The surface this nanobody covers on its target, a plasmid stabilization protein from Campylobacterota, takes in the N-terminal strand, parts of two helices, and further strands and loops where acidic residues lie beside hydrophobic ones. Every structure and binding outcome described here is computed, not measured.

Target sequence: MRIEKNPSFNDRLFSILKYIAINNPANAKNFKKELDKKITALLNMPFKYRQSIYHDDINVRDLVFKGYTITYIIDNDIIVIIDIFKWENR

Starting nanobody sequence: QVQLQESGGGLVQPGGSLRLSCAASGFTVSSNSLSWVRQAPGEGREWVSYIRKNGNRTYYARSVKGRFTIARDNVKNTLYLLMDSLKSDDTAVYYCARFGSGSASSPGFYHWGQGTQVTVSS

In silico complex, binder last:
């Protein structure tokens, strides 16, 4: 299985990391590191997280991490990371 | 070389319709997963729609589901976004994007075109 990342995810993750780093750059580093581990684990267990409450499709999943939701699609041999957002902003 | 060229944008009134086109060269639209994304002024890029390679499975952002349709024409090697019931919030530059392989720890890479402006004004 392979990972594809939508520009939307990359843009929003960058903004989130900047926000966290304002108060503590080490926390931003740890946030990124822990998130990368969870995304890597999807390669072995793609259906681990619940079906997205924002889509009517079993292949669209929501990974919740530190108050953020990462929406991804399981598309055969590809995991497509679509977006990252905070719950209250939906 | 991989190239994508968006067109078909314009100025429309709320409730109007547009069809965006993305002419592809250097790859076949049928064998590649493709997305539409959009960028409003001062915002990051927002995912709009996705179409799976080697099939017609489609996915939409909640804000556009039921109003927008992603489709491809394998003969013309072109991706489309059919937009109906347009709202002021849909105002943005629209890009089509092709994904390359990435990893969990890196952004990966993707190709996109120059974009086409859609403006919805009352």
């Amino acid at each position: 299985m392979r990972i594809e990342k939508n520009p939307s995810f990359n843009d929003r993750l960058f903004s989130i990391l900047k926000y966290i780093a304002i108060n503590n750059p080490a926390n931003a580093k740890n946030f990124k590191k822990e998130l990368d581990k969870k995304i890597t684990a999807l390669l072995n267990m793609p259906f681990k997280y619940r079906q997205s409450i924002y889509h009517d499709d079993i292949n669209v999943r929501d990974l919740v991490f530190k108050g953020y939701t990462i929406t991804y699609i399981i598309d055969n041999d590809i995991i497509v990371i679509i977006d990252i957002f905070k719950w209250e902003n939906r | 070389q991989v190239q994508l060229q968006e067109s078909g944008g314009g100025l429309v009134q709320p409730g109007g319709s547009l069809r965006l086109s993305c002419a592809a060269s250097g790859f076949t639209v049928s064998s590649n997963s493709l997305s539409w994304v959009r960028q409003a002024p001062g915002e990051g890029r927002e995912w709009v729609s996705y179409i799976r390679k080697n099939g017609n499975r489609t996915y939409y952002a909640r804000s556009v589901k039921g109003r927008f349709t992603i489709a491809r024409d394998n003969v013309k090697n072109t991706l489309y976004l059919l937009m109906d019931s347009l709202k002021s919030d849909d105002t943005a530059v629209y890009y089509c994007a092709r994904f390359g392989s990435g990893s969990a720890s890196s952004p990966g890479f993707y190709h996109w075109g120059q974009g086409t402006q859609v403006t919805v004004s009352s």

Residues are numbered sequentially along each chain, not by an antibody scheme. Mutations are always in the binder, and each trial is compared with the template, the best design so far.

## Trial 1

Q: What does S35R/Y110G, in CDR1 and CDR3, do to the starting design?

A: Computed binding goes down. In the template, S35 only grazes target N6, while Y110 rests against target P7. The variant cannot be placed reliably. Crowding by arginine and loss of the ring are both plausible causes.

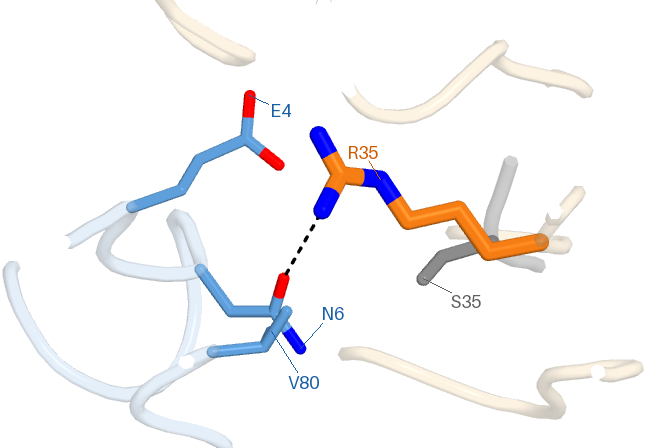
S35R near target E4, N6 and V80, with the old side chain gray, the new one orange and target residues blue. Here and below, any dashes link polar atoms that lie close in one sampled model; the text follows the consensus of the predictions, so the two can differ.

## Trial 2

Q: How does Y50V/F99W/G102M/P107A, spanning CDR2 and CDR3, fare?

A: It is a poorer predicted binder, with no dependable pose. All four original residues make contacts: Y50 with target I73, D75 and V80, F99 with target E4 through P7, and the backbones of G102 and P107 with target I3 and N10. Their separate effects cannot be told apart.

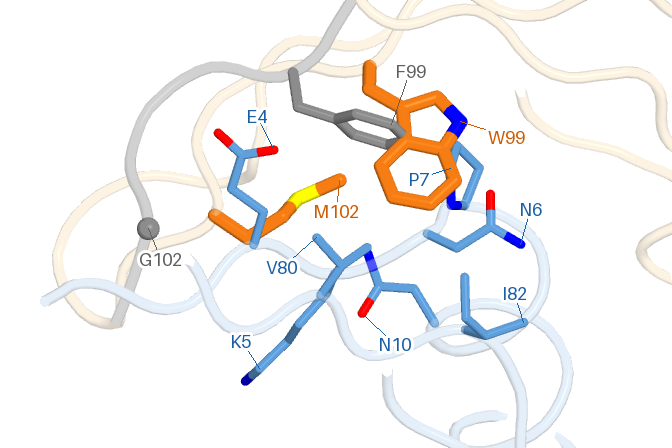
F99W and G102M, with target E4 through P7, N10, V80 and I82.

## Trial 3

Q: What follows from S103N/A104K/S105F/S106Y, which enlarges a run of CDR3 residues?

A: The variant is predicted to bind worse. The template's small residues offer backbone hydrogen bonds to target K5 and K32, and A104 nestles against target I39 and T40. No trustworthy pose emerges, perhaps because bulky side chains keep the loop from lying so close.

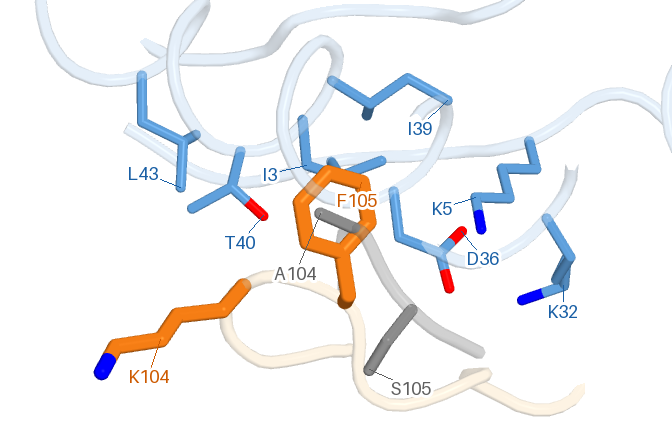
A104K and S105F laid onto the template's pose, with target K5, K32, D36, I39 and T40.

## Trial 4

Q: What is the effect of R52K/G102Q, in CDR2 and CDR3?

A: Predicted binding falls, and the binder's placement becomes uncertain. R52 forms a salt bridge with target D75, and G102 pairs backbone to backbone with target I3. Lysine keeps the charge with less reach, while glutamine restricts the backbone more than glycine does. Either could matter.

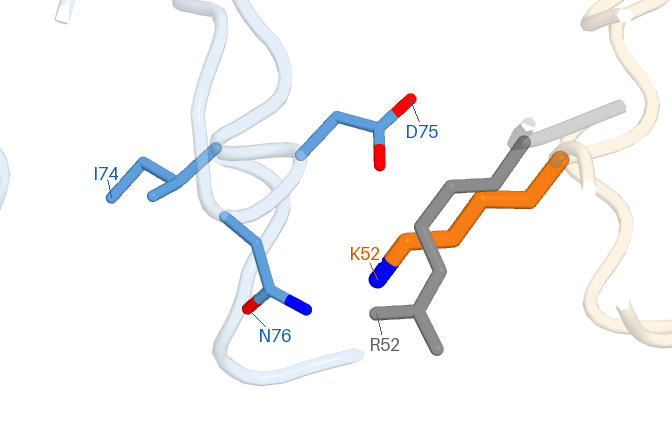
R52K beside target I74, D75 and N76.

## Trial 5

Q: How does Y50R/K53R/P107I/F109D, again in CDR2 and CDR3, compare?

A: Computed binding goes up, and this becomes the template. Where Y50 hydrogen-bonds to target D75, R50 forms salt bridges with both target E4 and D75 and still lies against V80. Binder R53 gains a salt bridge to target D77, though it remains near the like charge of target R2. I107 trades a backbone hydrogen bond to target N10 for packing, and binder position 109 makes no lasting contact either way. Better matching of the acidic surface is a likely explanation, but no mutation is isolated.

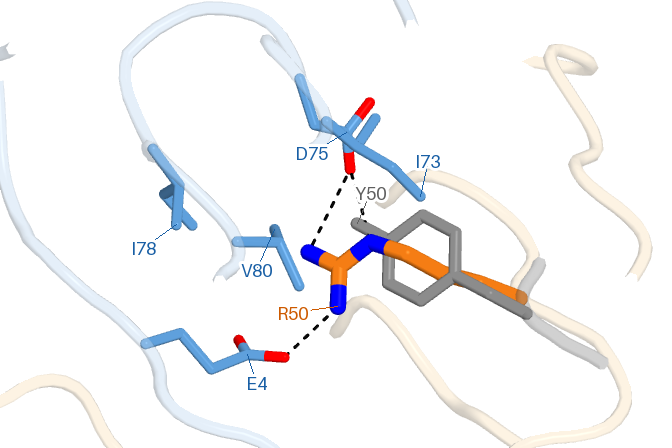
Y50R among target E4, I73, D75, I78 and V80.

## Trial 6

Q: What happens when S103A removes a hydroxyl from CDR3?

A: The design is predicted to bind worse. The backbone of S103 hydrogen-bonds to target K5, whereas A103 has no persistent contact. Alanine has the same backbone groups, so serine may help indirectly by shaping the loop.

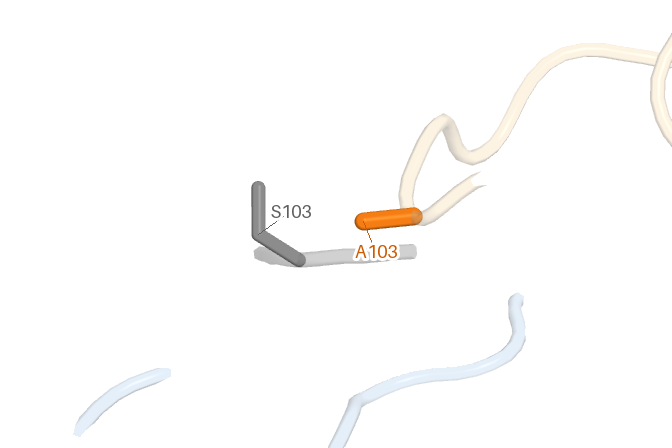
S103A, with the template binder laid onto the variant's pose.

## Trial 7

Q: Where does R50Y/F99D/G102S/S105G, a CDR2 reversion with three CDR3 mutations, lead?

A: Computed binding drops sharply, and no reliable pose is found. Tyrosine cannot make the salt bridges of R50, and F99D puts a negative charge where a ring lay against target E4, N6 and P7. Both may suit target E4 poorly, although moving a glycine within CDR3 could also disturb the loop.

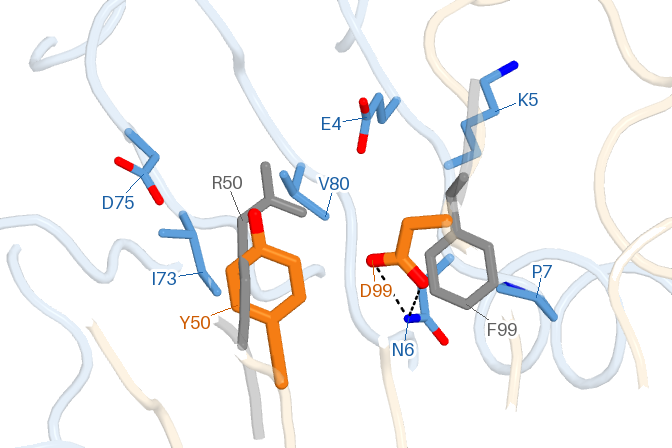
R50Y and F99D, with target E4 through P7, I73, D75 and V80.

## Trial 8

Q: What does Y110F, in CDR3, do on its own?

A: It gives a poorer predicted binder. Y110 hydrogen-bonds to target N10 and the backbone of target K5, and leans on P7. F110 holds none of these contacts, which suggests that in this template the hydroxyl helps seat the ring.

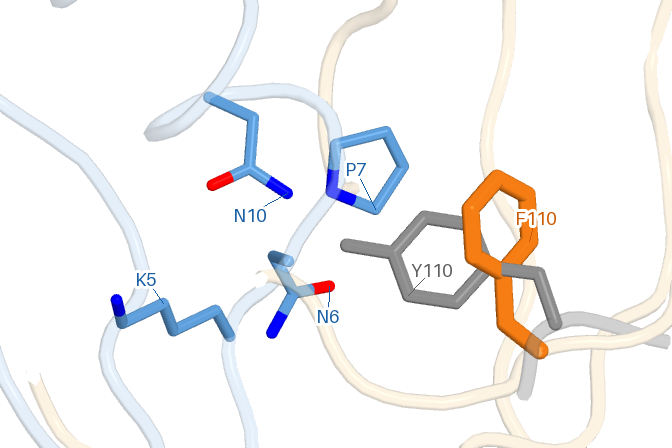
Y110F beside target K5, N6, P7 and N10.

## Trial 9

Q: How does a branched aliphatic side chain, Y110I, fare there?

A: Predicted binding goes down. I110 keeps no regular contact with the target, and elsewhere binder Y59 loses its hold on target D75. Hydrophobic character alone does not seem to replace tyrosine in this template.

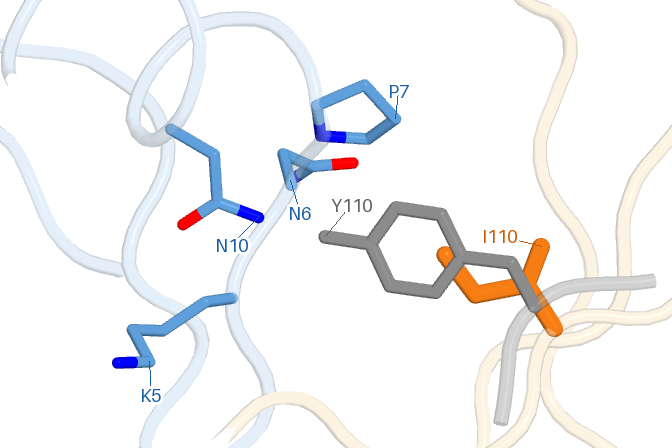
Y110I beside target K5, N6, P7 and N10.

## Trial 10

Q: What comes of R57N/G102M/A104W/Y110L, across CDR2 and CDR3?

A: The variant is predicted to bind far worse and has no credible pose. Asparagine cannot keep the salt bridge from binder R57 to target D57, and leucine lacks the hydroxyl of Y110. Tryptophan may also be too large for the spot A104 occupies against target D36, I39 and T40, and methionine may upset the pairing with target I3.

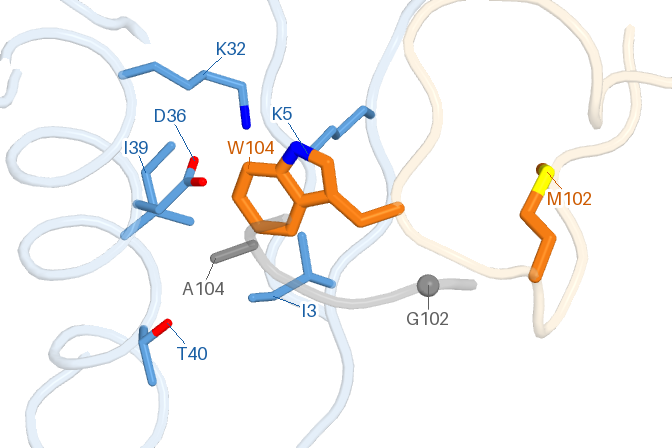
A104W and G102M laid onto the template's pose, with target I3, K5, D36, I39 and T40.

## Trial 11

Q: What happens when R50K exchanges one positive CDR2 residue for another?

A: Computed binding goes down steeply. R50 bridges target E4 and D75 while touching V80, and with lysine the complex cannot be modelled with confidence. Charge alone is evidently not enough. The broad, flat end of arginine can probably span both acids, and tyrosine, which supports a pose in the starting design, is also flat.

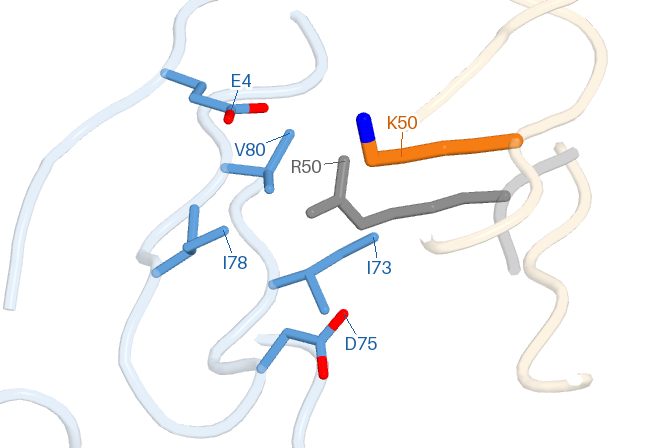
R50K among target E4, I73, D75, I78 and V80.

## Trial 12

Q: What is the result of shortening a CDR3 side chain with I107V?

A: Predicted binding is about the same, and the template keeps I107. Isoleucine rests on target N10, while valine only brushes target K5 and N10. That bit of packing appears to contribute little.

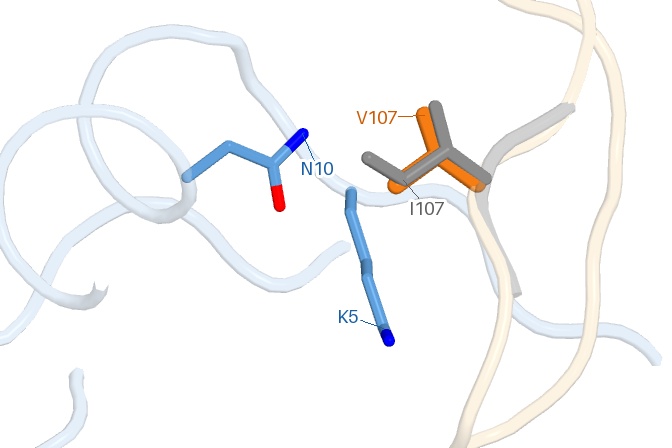
I107V near target K5 and N10.

## Trial 13

Q: How does R52S/F99R/A104Q/S106E, which redistributes charge in CDR2 and CDR3, perform?

A: It is a poorer predicted binder. R99 gains a salt bridge to target E4 but gives up the ring's packing against target N6 and P7. S52 loses the bridge to target D75, Q104 leaves the target helix, and neither Q104 nor E106 keeps its backbone bond to target K5. The losses seem to outweigh the new ion pair.

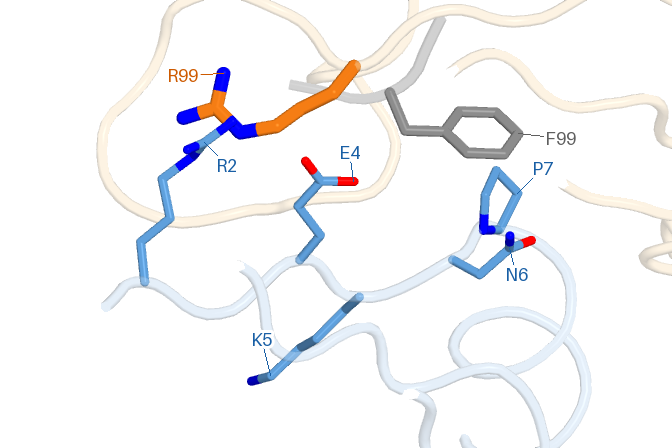
F99R with target R2 and E4 through P7.

## Trial 14

Q: What does T58I/S103G, in CDR2 and CDR3, do?

A: Computed binding falls a long way. Binder position 58 has no stable contact before or after. G103 loses the backbone bond to target K5, and framework residues R45 and W47 lose theirs to target S8. As with S103A, an altered loop shape is plausible, though T58I may contribute.

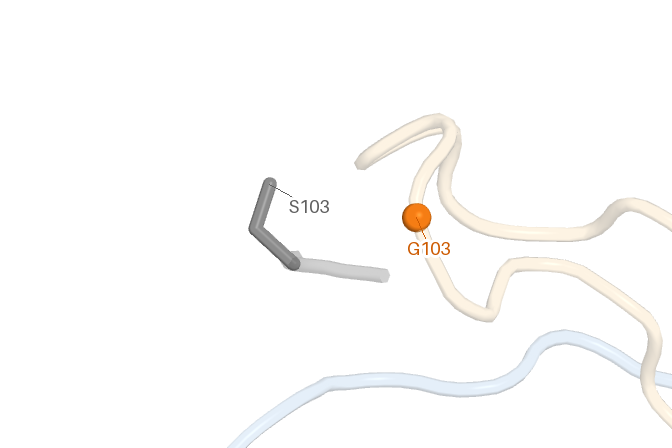
S103G, with the template binder laid onto the variant's pose.

## Trial 15

Q: What follows when Y59W enlarges a CDR2 ring?

A: The design is predicted to bind better and becomes the template. Both rings lie against target I73 and D75, but tyrosine hydrogen-bonds to target D75 and tryptophan to target D57. Binder S33 picks up a hydrogen bond to target D75, while R52 loses some packing. The indole may suit this spot by covering hydrophobic surface while donating a bond to a neighbouring acid.

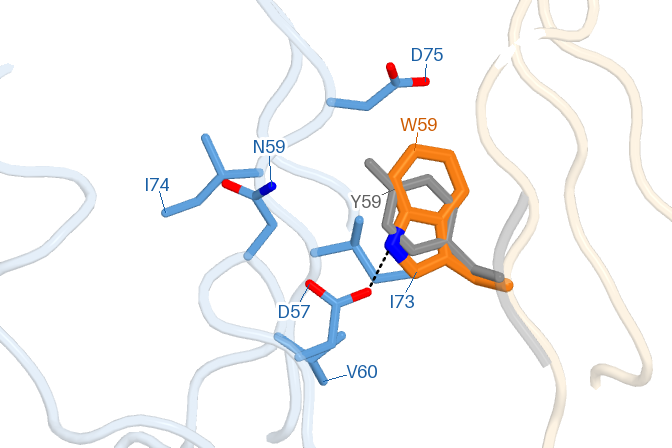
Y59W among target D57, N59, V60, I73, I74 and D75.

## Trial 16

Q: How does the CDR3 pair F99R/G102Y compare with this template?

A: Computed binding goes down, and the pose moves. R99 lies against target E4 instead of N6 and P7. Y102 touches target R2 but loses the backbone pairing with target I3, and the framework bonds to target S8 also disappear. The new side-chain contacts apparently fail to make up for these losses.

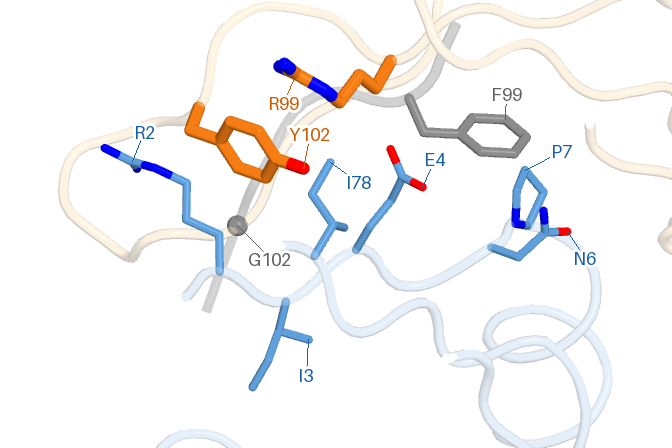
F99R and G102Y, with target R2, I3, E4, N6, P7 and I78.

## Trial 17

Q: What does Y110F do now that the template carries W59?

A: Predicted binding is essentially unchanged, and Y110 stays. F110 again loses the contacts with target K5, P7 and N10, while binder R45 gains packing against target D11. The contacts do not clearly explain the difference from trial 8, so the hydroxyl's value seems to depend on context.

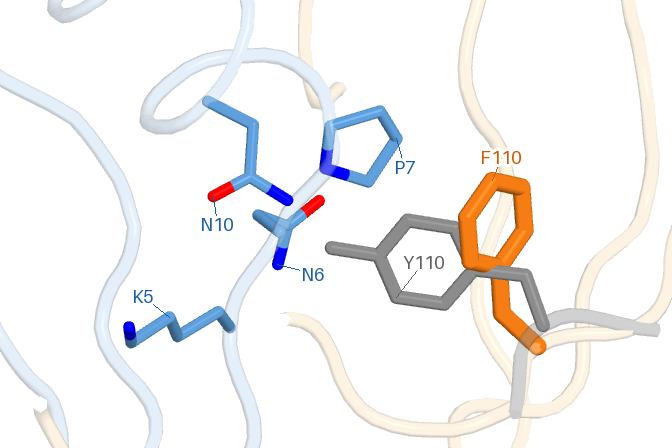
Y110F with target K5, N6, P7 and N10.

## Trial 18

Q: What is the effect of S33L, in CDR1?

A: It makes a much poorer predicted binder. S33 hydrogen-bonds to target D75, whereas leucine presses against target E4 and I78. Binder R53 also comes near the like charge of target R2. A larger, nonpolar group probably fits badly beside the acids that R50 engages.

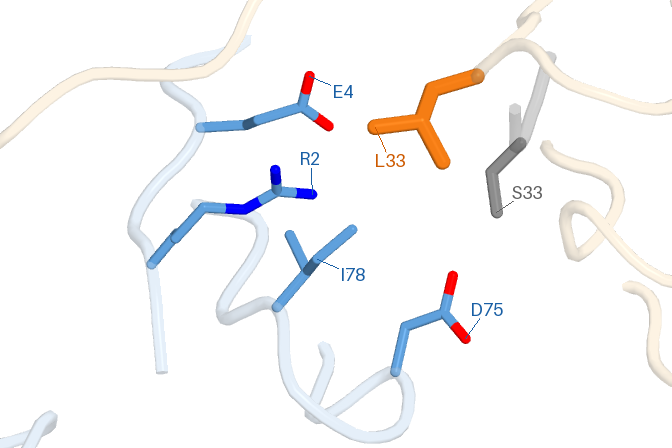
S33L near target R2, E4, D75 and I78.

## Trial 19

Q: How does R57H/I107Q, in CDR2 and CDR3, fare?

A: Computed binding goes up, and both mutations are kept. Binder H57 replaces a salt bridge to target D57 with a hydrogen bond. Where I107 merely rests on target N10, Q107 hydrogen-bonds to it and to the backbone of target K5, and also packs against K5. An amide plausibly suits these polar partners better, though neither mutation is tested alone.

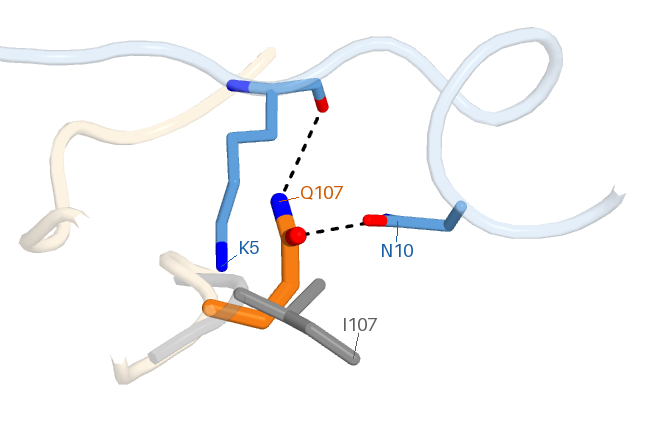
I107Q near target K5 and N10.

## What the target wants

The best design comes from trial 19. It carries Y50R/K53R/R57H/Y59W/P107Q/F109D relative to the start and is predicted to bind far better.

Final sequence: QVQLQESGGGLVQPGGSLRLSCAASGFTVSSNSLSWVRQAPGEGREWVSRIRRNGNHTWYARSVKGRFTIARDNVKNTLYLLMDSLKSDDTAVYYCARFGSGSASSQGDYHWGQGTQVTVSS

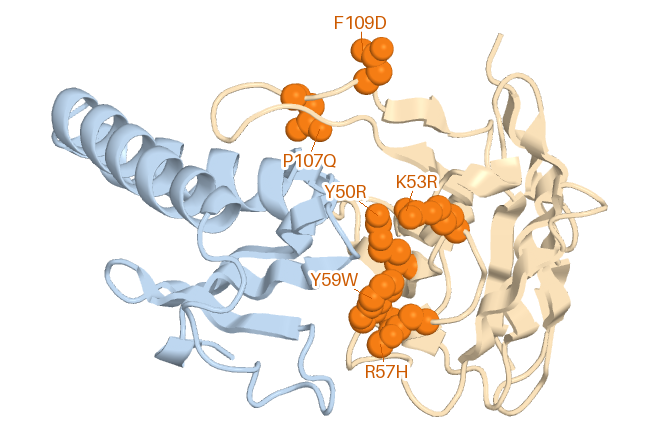
The whole final complex, with the target pale blue, the binder pale orange and side chains that differ from the start as orange spheres.

Around target E4 and D75, the predictions favor arginine at binder position 50, supported by a small polar S33 and by R52. They favor tryptophan at binder position 59, covering target I73 and joining H57 in hydrogen bonds to target D57. Framework R45 and W47, never varied, contact target S8, with R45 also bridging to target D11.

In CDR3, the favored designs keep F99 against target N6 and P7, and small residues from G102 to S106, where the backbone meets target I3 and K5. Of these, only S103 is tested alone. Q107 and Y110 supply hydrogen bonds to target K5 and N10, although phenylalanine at 110 is tolerated in one template.

The predictions argue against lysine at binder position 50, leucine at 33, isoleucine at 110 and removal of the S103 hydroxyl. On the weaker evidence of combined mutations, they also disfavor charge at 99 and bulk at 102 or 104.